# Redesigning a nanobody against a Sphingomonadales acyl carrier protein

Target, an acyl carrier protein from Sphingomonadales: MTDIEQRVLALFHELFQDQGIELNADFYDLGGDSNMAVTFGLMLEDEFRIEIPLDLLEEVTSAAGLAAWIADMKGGQCAA

Starting nanobody, numbered sequentially along its chain: EVQLVESGGGLVQAGGSLRLSCVASGITSDRFVIAWYRQPPGNERDWVATIGSGRAAYADSVKGRFTVSRDNAKNTLYLQMNSLEPEDTATYYCWDVYRNIWGQGTLVTVSS

Predicted structure:
Amino acid sequence: MTDIEQRVLALFHELFQDQGIELNADFYDLGGDSNMAVTFGLMLEDEFRIEIPLDLLEEVTSAAGLAAWIADMKGGQCAA
Amino acid sequence: EVQLVESGGGLVQAGGSLRLSCVASGITSDRFVIAWYRQPPGNERDWVATIGSGRAAYADSVKGRFTVSRDNAKNTLYLQMNSLEPEDTATYYCWDVYRNIWGQGTLVTVSS
Repeated sequence: MTDIEQRVLALFHELFQDQGIELNADFYDLGGDSNMAVTFGLMLEDEFRIEIPLDLLEEVTSAAGLAAWIADMKGGQCAA
Repeated sequence: EVQLVESGGGLVQAGGSLRLSCVASGITSDRFVIAWYRQPPGNERDWVATIGSGRAAYADSVKGRFTVSRDNAKNTLYLQMNSLEPEDTATYYCWDVYRNIWGQGTLVTVSS
């Protein structure tokens, strides 16, 4: 599990208060809604200091997917 | 230990304005995402707004009327509520998302 994956997963655990959440768990299956998705986008911006489209969670719904998106946006030091 | 205390609630006439405060104590990190929620009488809590380090987002029902701001020197968040309507009557809570800590709430009553 990458550093970015660990950090995104930690934010899932904090938002849902459930340490059993796994990388592939779906945000909306966990009980998330569109309002929580906006708040989570701001948590991601706060954690990674990049702009997160607040509608990103409509398309990318798991910690693994969000971590991949974030890694791509940060310019690929980890991808190299 | 993090503790949140809301204040500034009260009775206000429709069309009026009110500013709520949320004082956060014990926060020592720059991770700072606080949400405002409200619970109308007999209803569930509804999201109002969230402020992060760079920007705030608002529920559609309050856009253009409510503004969230913060004073980092005082560890205080403000919710400026303008053009209040009776439907805004609720107990207003702030919530520290990272620590899952809620304040005790402050009651806002909007009368016509």

Every structure here is computed, and every change in binding is a prediction rather than a measurement.

## Design 1: R31E and S53A

What happens when the nanobody's Arg31 in CDR1 becomes glutamate and Ser53 in CDR2 becomes alanine?

Result: The design ranks lower than the start. Arg31 forms salt bridges with target Glu14 and Glu47, whereas glutamate, sharing their charge, finds no lasting partner. Alanine lacks the hydroxyl for Ser53's hydrogen bond to target Asp46. Either loss could matter.

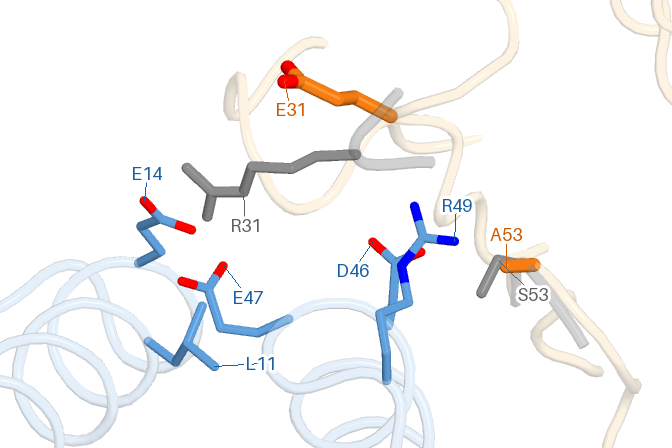
R31E and S53A near target Glu14, Asp46 and Glu47, with old side chains gray, new ones orange and target residues blue. Throughout, dashed lines are the polar contacts of just the one model drawn; the text counts only contacts that most of the models share.

## Design 2: R55G and A57P

How do glycine at 55 and proline at 57 fare in CDR2?

Result: This is a poorer predicted binder than the start. Arg55 lies against target Leu42 and Leu54, pairs with Glu45 and hydrogen-bonds to the Ile52 backbone. Glycine gives up nearly all of that. Pro57 meets target Val38 and Leu42 more fully than alanine does, but apparently cannot compensate.

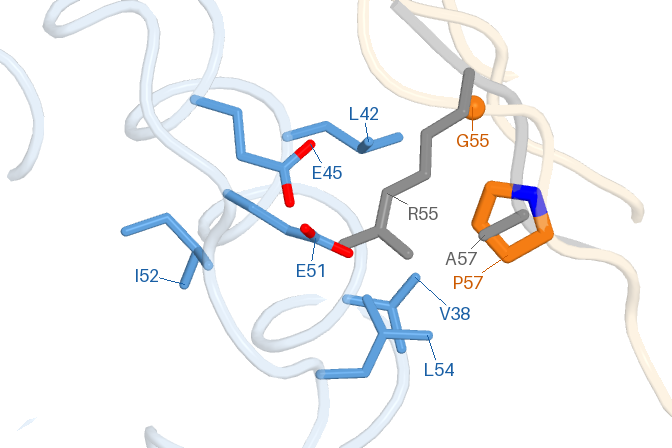
R55G and A57P with target Val38, Leu42, Glu45, Ile52 and Leu54.

## Design 3: R55Y

What does tyrosine alone do at position 55?

Result: It ranks far below the start, which remains the working design. The complex cannot be modelled reliably, so the new contacts are unknown. A rigid, neutral ring probably cannot reproduce arginine's flexible reach and its salt bridge to target Glu45.

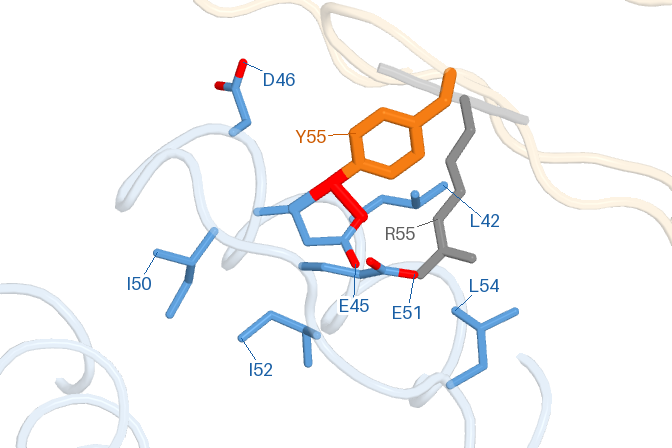
R55Y with target Leu42, Glu45, Ile52 and Leu54.

## Design 4: F32Y and V97L

What comes of adding a hydroxyl to Phe32 in CDR1 and lengthening Val97 in CDR3?

Result: The pair ranks lower than the working design. Both aromatic residues only graze target Asp46, and leucine rests on target Thr39 and Met43 just as valine does. The contacts do not explain the drop.

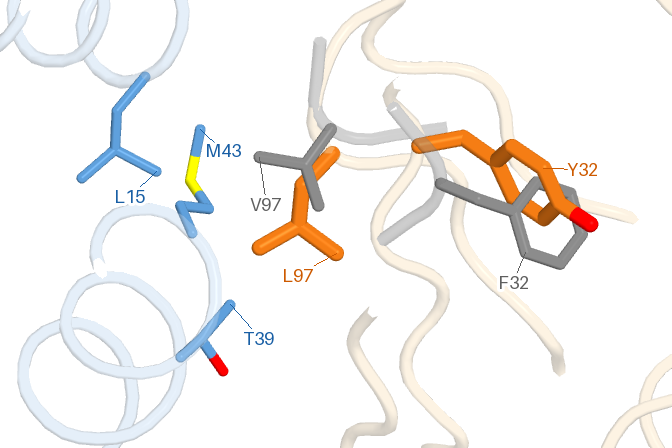
F32Y and V97L, shown with target Leu15, Thr39 and Met43.

## Design 5: F32A and A57I

How does a smaller residue at 32 combine with a larger one at 57?

Result: The combination is a better predicted binder and becomes the working design. Alanine at 57 hardly reaches target Val38, Leu42 and Leu54, while isoleucine's branched side chain settles against this hydrophobic patch. Ala32 gains a backbone hydrogen bond to target Asp46.

Nearby, the nanobody's Val33 trades target Asp46 for Leu42. Arg31 loses its bridge to target Glu47, and Tyr98 its hydrogen bond to the target Met43 backbone. Either substitution could account for the net gain.

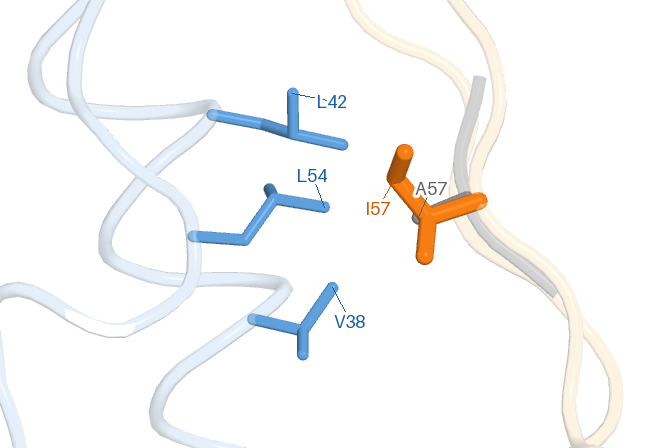
A57I with target Val38, Leu42 and Leu54.

## Design 6: R55I and N100P

What follows from isoleucine at 55 in CDR2 and proline at 100 in CDR3?

Result: The design ranks much lower, with no dependable model of the complex. Isoleucine cannot supply Arg55's polar bonds to target Glu45 and Ile52. Proline replaces an asparagine that rests on target Gln17, and it may also constrain the loop.

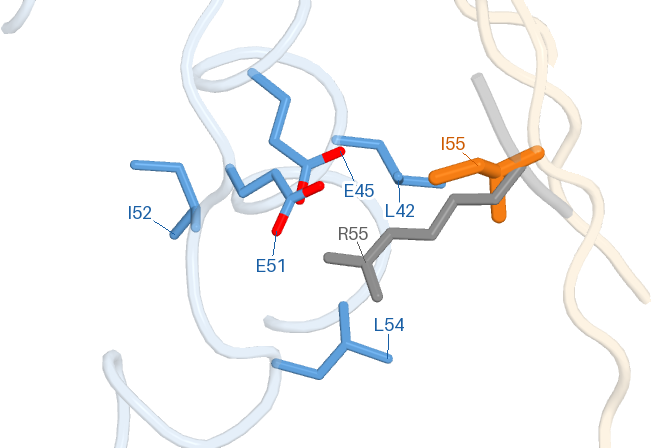
R55I with target Leu42, Glu45, Ile52 and Leu54.

## Design 7: R55Y and Y98I

How does tyrosine at 55 behave alongside isoleucine at 98 in CDR3?

Result: This is a far poorer predicted binder, and its placement is uncertain. The nanobody gives up both Arg55 and the Tyr98 ring that lies on target Met43. R55Y alone ranks far lower in design 3, so little can be inferred about Ile98.

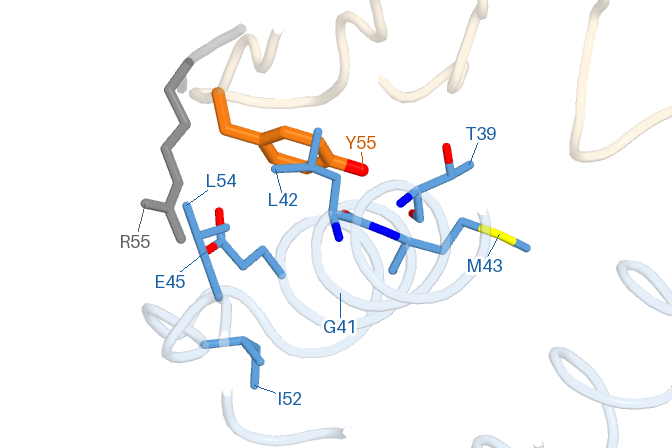
R55Y, with the variant laid onto the earlier design's pose, near target Leu42, Glu45 and Leu54.

## Design 8: T50R and R55L

What if CDR2 gains an arginine at 50 and takes leucine at 55?

Result: The ranking falls steeply, and no trustworthy binding mode emerges. Thr50 hydrogen-bonds to target Thr39 and sits against Leu42, where a long, charged side chain may not fit. Leucine at 55 cannot form the salt bridge to target Glu45.

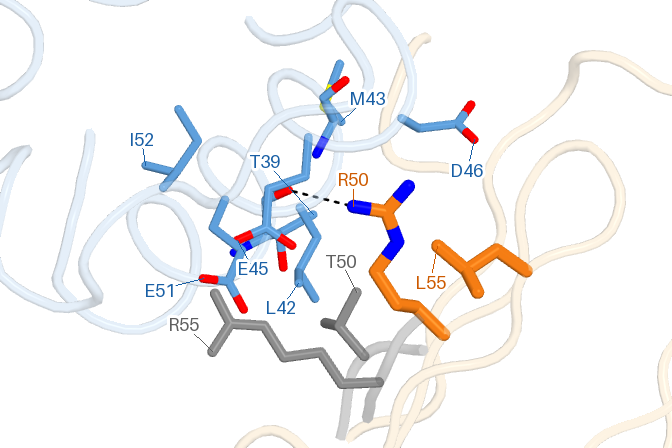
T50R and R55L with target Thr39, Leu42 and Glu45.

## Design 9: R55K and Y98L

How do lysine at 55 and leucine at 98 compare with the working design?

Result: They rank far lower, again without a reliable model. Lysine keeps the charge but lacks arginine's broad guanidinium group, which may be needed to engage target Glu45 and Ile52 together. Losing Tyr98's ring on target Met43 could also be responsible.

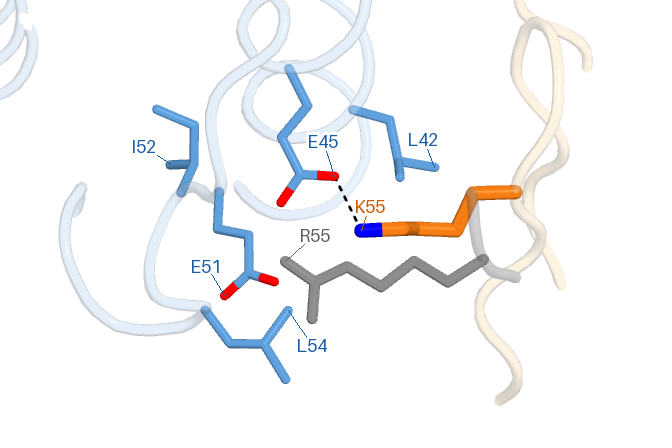
R55K with target Leu42, Glu45, Ile52 and Leu54.

## Design 10: I57S and Y98W

What is the effect of serine at 57 with tryptophan at 98?

Result: The design is a much poorer predicted binder. Small, polar serine largely vacates the patch of target Val38, Leu42 and Leu54, a plausible cause. Tryptophan keeps target Met43 and adds Leu11. Elsewhere, the nanobody's Arg31, Arg55 and Asn100 lose touch with target Glu14, Leu42 and Gln17, respectively.

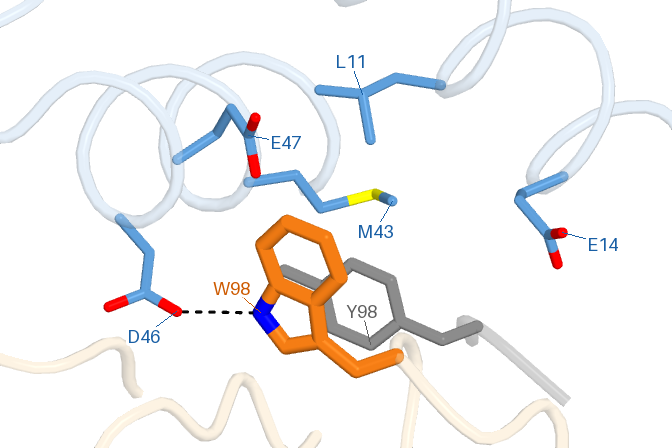
Y98W with target Leu11, Glu14 and Met43.

## Design 11: I51K and S53R

What do lysine at 51 and arginine at 53 bring to CDR2?

Result: This design ranks higher, and both substitutions carry forward. Ser53 only brushes target Asp46 in the working design, whereas arginine forms a salt bridge with it and leans on target Arg49 despite their like charges. Position 51 stays marginal to target Leu42. Arg53 is therefore the likelier contributor, though it is not tested alone.

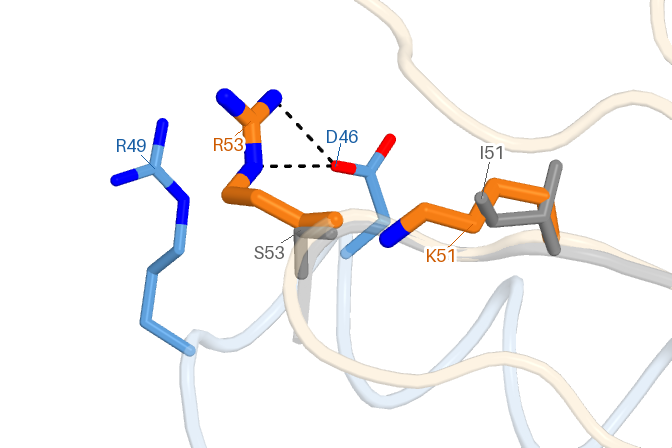
I51K and S53R, shown with target Asp46 and Arg49.

## Design 12: A32L and G52A

What happens when Ala32 in CDR1 and Gly52 in CDR2 both grow?

Result: Predicted binding is much poorer. Leu32 lacks alanine's backbone hydrogen bond to target Asp46. Ala52 presses on target Leu42, which glycine only skims, while the nanobody's Val33 loses that contact. Tyr98 regains its bond to the target Met43 backbone, but the added bulk may unsettle the fit of CDR1 and CDR2.

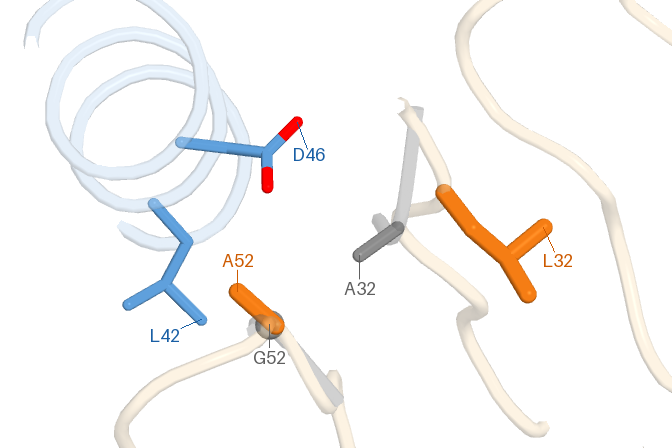
A32L and G52A with target Leu42 and Asp46.

## Design 13: V97P

How does proline fare at position 97 in CDR3?

Result: It gives a better predicted binder, the new working design. Valine by now touches only target Met43, while proline covers Thr39 too, and the nanobody's Trp95 regains contact with target Leu15. The ring may hold CDR3 in a shape that suits this helical surface.

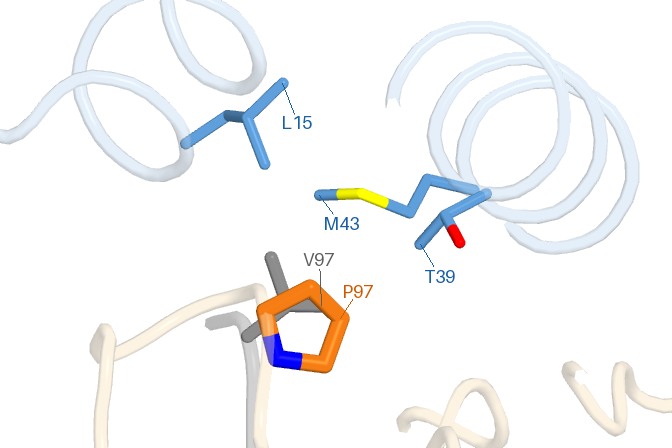
V97P with target Leu15, Thr39 and Met43.

## Design 14: D30N and Y98D

What if Asp30 in CDR1 becomes asparagine and Tyr98 becomes aspartate?

Result: The pair ranks far below the working design. Position 30 is peripheral either way. Tyr98, however, lies on target Leu11 and Met43, and aspartate swaps that packing for a negative charge near target Glu14. This is the likelier cause, even though the nanobody's Arg31 recovers its bridge to target Glu47.

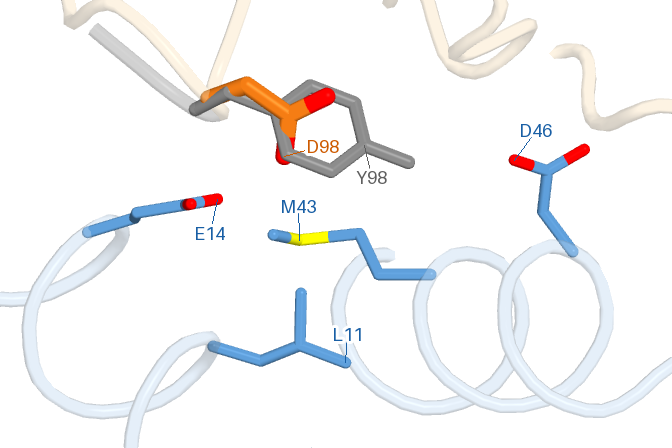
Y98D with target Leu11, Glu14 and Met43.

## Design 15: T50N and K51Q

How does CDR2 respond to amide side chains at 50 and 51?

Result: The design ranks much lower. Asn50 keeps threonine's hydrogen bond to target Thr39 and its contact with Leu42, and Gln51 loses only a faint touch there. The nanobody's framework Trp47 parts from target Val38, and Arg55 from target Leu42. That hints at a shifted fit but does not clearly explain so large a drop.

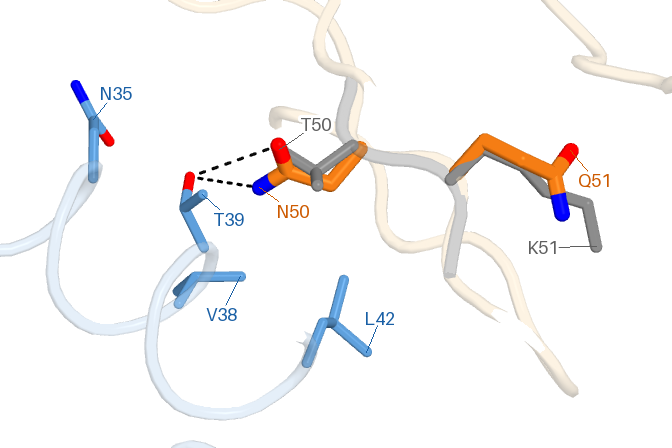
T50N and K51Q with target Val38, Thr39 and Leu42.

## Design 16: V33Y

What does tyrosine do in place of Val33 in CDR1?

Result: It makes a far poorer predicted binder. Valine nestles against target Leu42 and Met43, while tyrosine holds no stable contact, probably because it is too large for the space. The nanobody's Ala32 loses its backbone bond to target Asp46. Arg53 picks one up and Arg31 bridges to target Glu47, but these gains fall short.

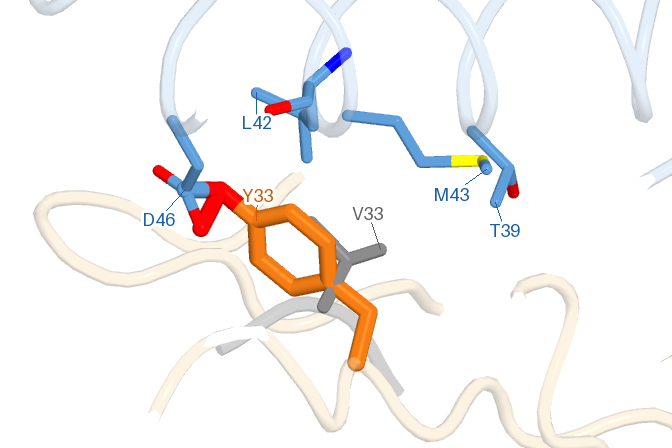
V33Y with target Leu42, Met43 and Asp46.

## Design 17: P97A and N100D

How do alanine at 97 and aspartate at 100 affect CDR3?

Result: Together they rank lower. Alanine keeps target Met43 but loses Thr39, and it lacks proline's rigidity. Asp100 touches target Gln17 as asparagine does, though it brings negative charge to an acidic target. Either change could contribute.

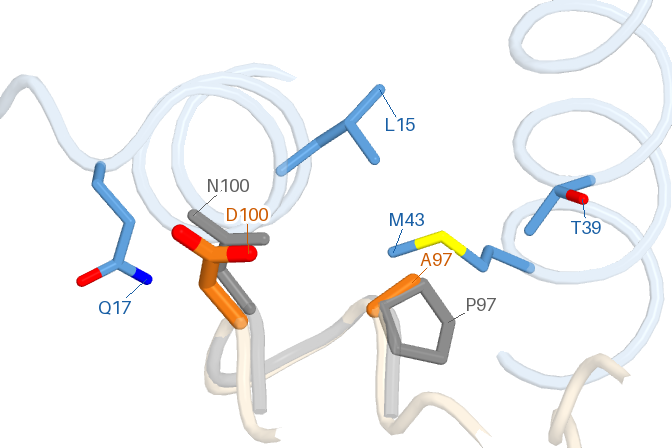
P97A and N100D with target Gln17, Thr39 and Met43.

## Design 18: G52S

What happens with serine alone at position 52 in CDR2?

Result: Serine ranks below glycine. It adds contact with target Leu42, but the backbone bond to target Asp46 passes from the nanobody's Ala32 to Arg53, which slips off target Arg49. As with alanine in design 12, a side chain here seems to disturb its neighbours.

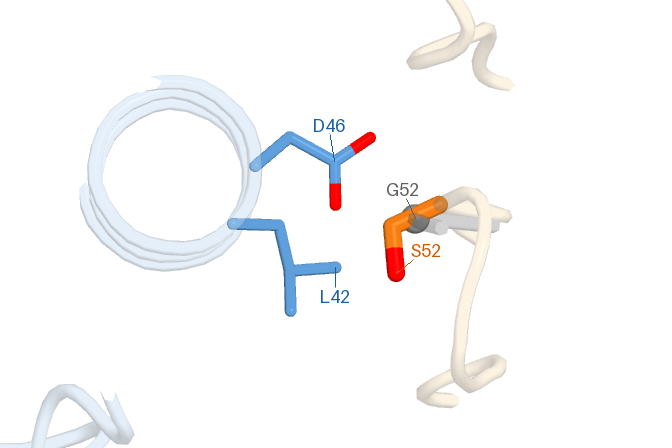
G52S with target Leu42 and Asp46.

## Design 19: T50L and R53K

What comes of leucine at 50 and lysine at 53?

Result: This is a much poorer predicted binder. Leucine cannot hydrogen-bond to target Thr39, and it trades Leu42 for Val38. Lysine meets target Asp46 through packing and a backbone hydrogen bond, without arginine's salt bridge, yet stays near positive Arg49. The nanobody's Ala32 also loses its bond to target Asp46, and Arg55 its contact with target Leu42.

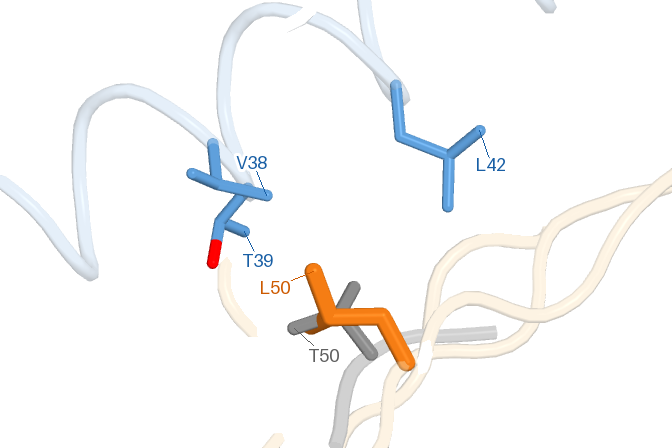
T50L with target Val38, Thr39 and Leu42.

## The final design

Design 13 is the best overall, carrying F32A, I51K, S53R, A57I and V97P. It ranks far higher than the start, and its interface is predicted with confidence.

Final sequence: EVQLVESGGGLVQAGGSLRLSCVASGITSDRAVIAWYRQPPGNERDWVATKGRGRAIYADSVKGRFTVSRDNAKNTLYLQMNSLEPEDTATYYCWDPYRNIWGQGTLVTVSS

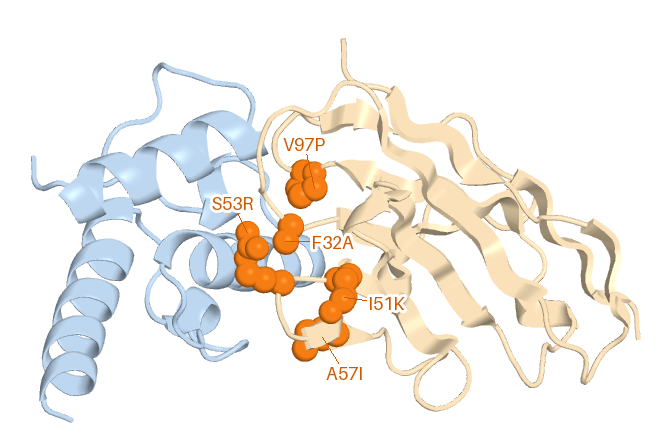
The final complex, with the target pale blue, the nanobody pale orange and side chains that differ from the start as orange spheres.

## What this target wants from a binder

The predictions favor close-fitting coverage of the target helix bearing Val38, Thr39, Leu42 and Met43. On the nanobody, that means compact Val33, hydrogen-bonding Thr50, hydrophobic Ile57 and rigid Pro97. Aromatic residues extend the surface, with Tyr98 on target Leu11 and Met43, Trp95 on Leu15, and Trp47 on Asn35 and Val38.

Around this core, they favor arginines facing the target's acids. The nanobody's Arg31 pairs with target Glu14, and Arg53 with Asp46. Arg55 bridges target Glu45 and, in the final model, Glu51, while also bonding to the Ile52 backbone. Every design that replaces it ranks lower.

Small residues are preferred at nanobody positions 32 and 52, with alanine's backbone bonding to target Asp46 and glycine leaving room beside Leu42. The predictions argue against bulk at 33, a small polar residue at 57, and negative charge at 31 or 98, although most of these lessons come from paired substitutions.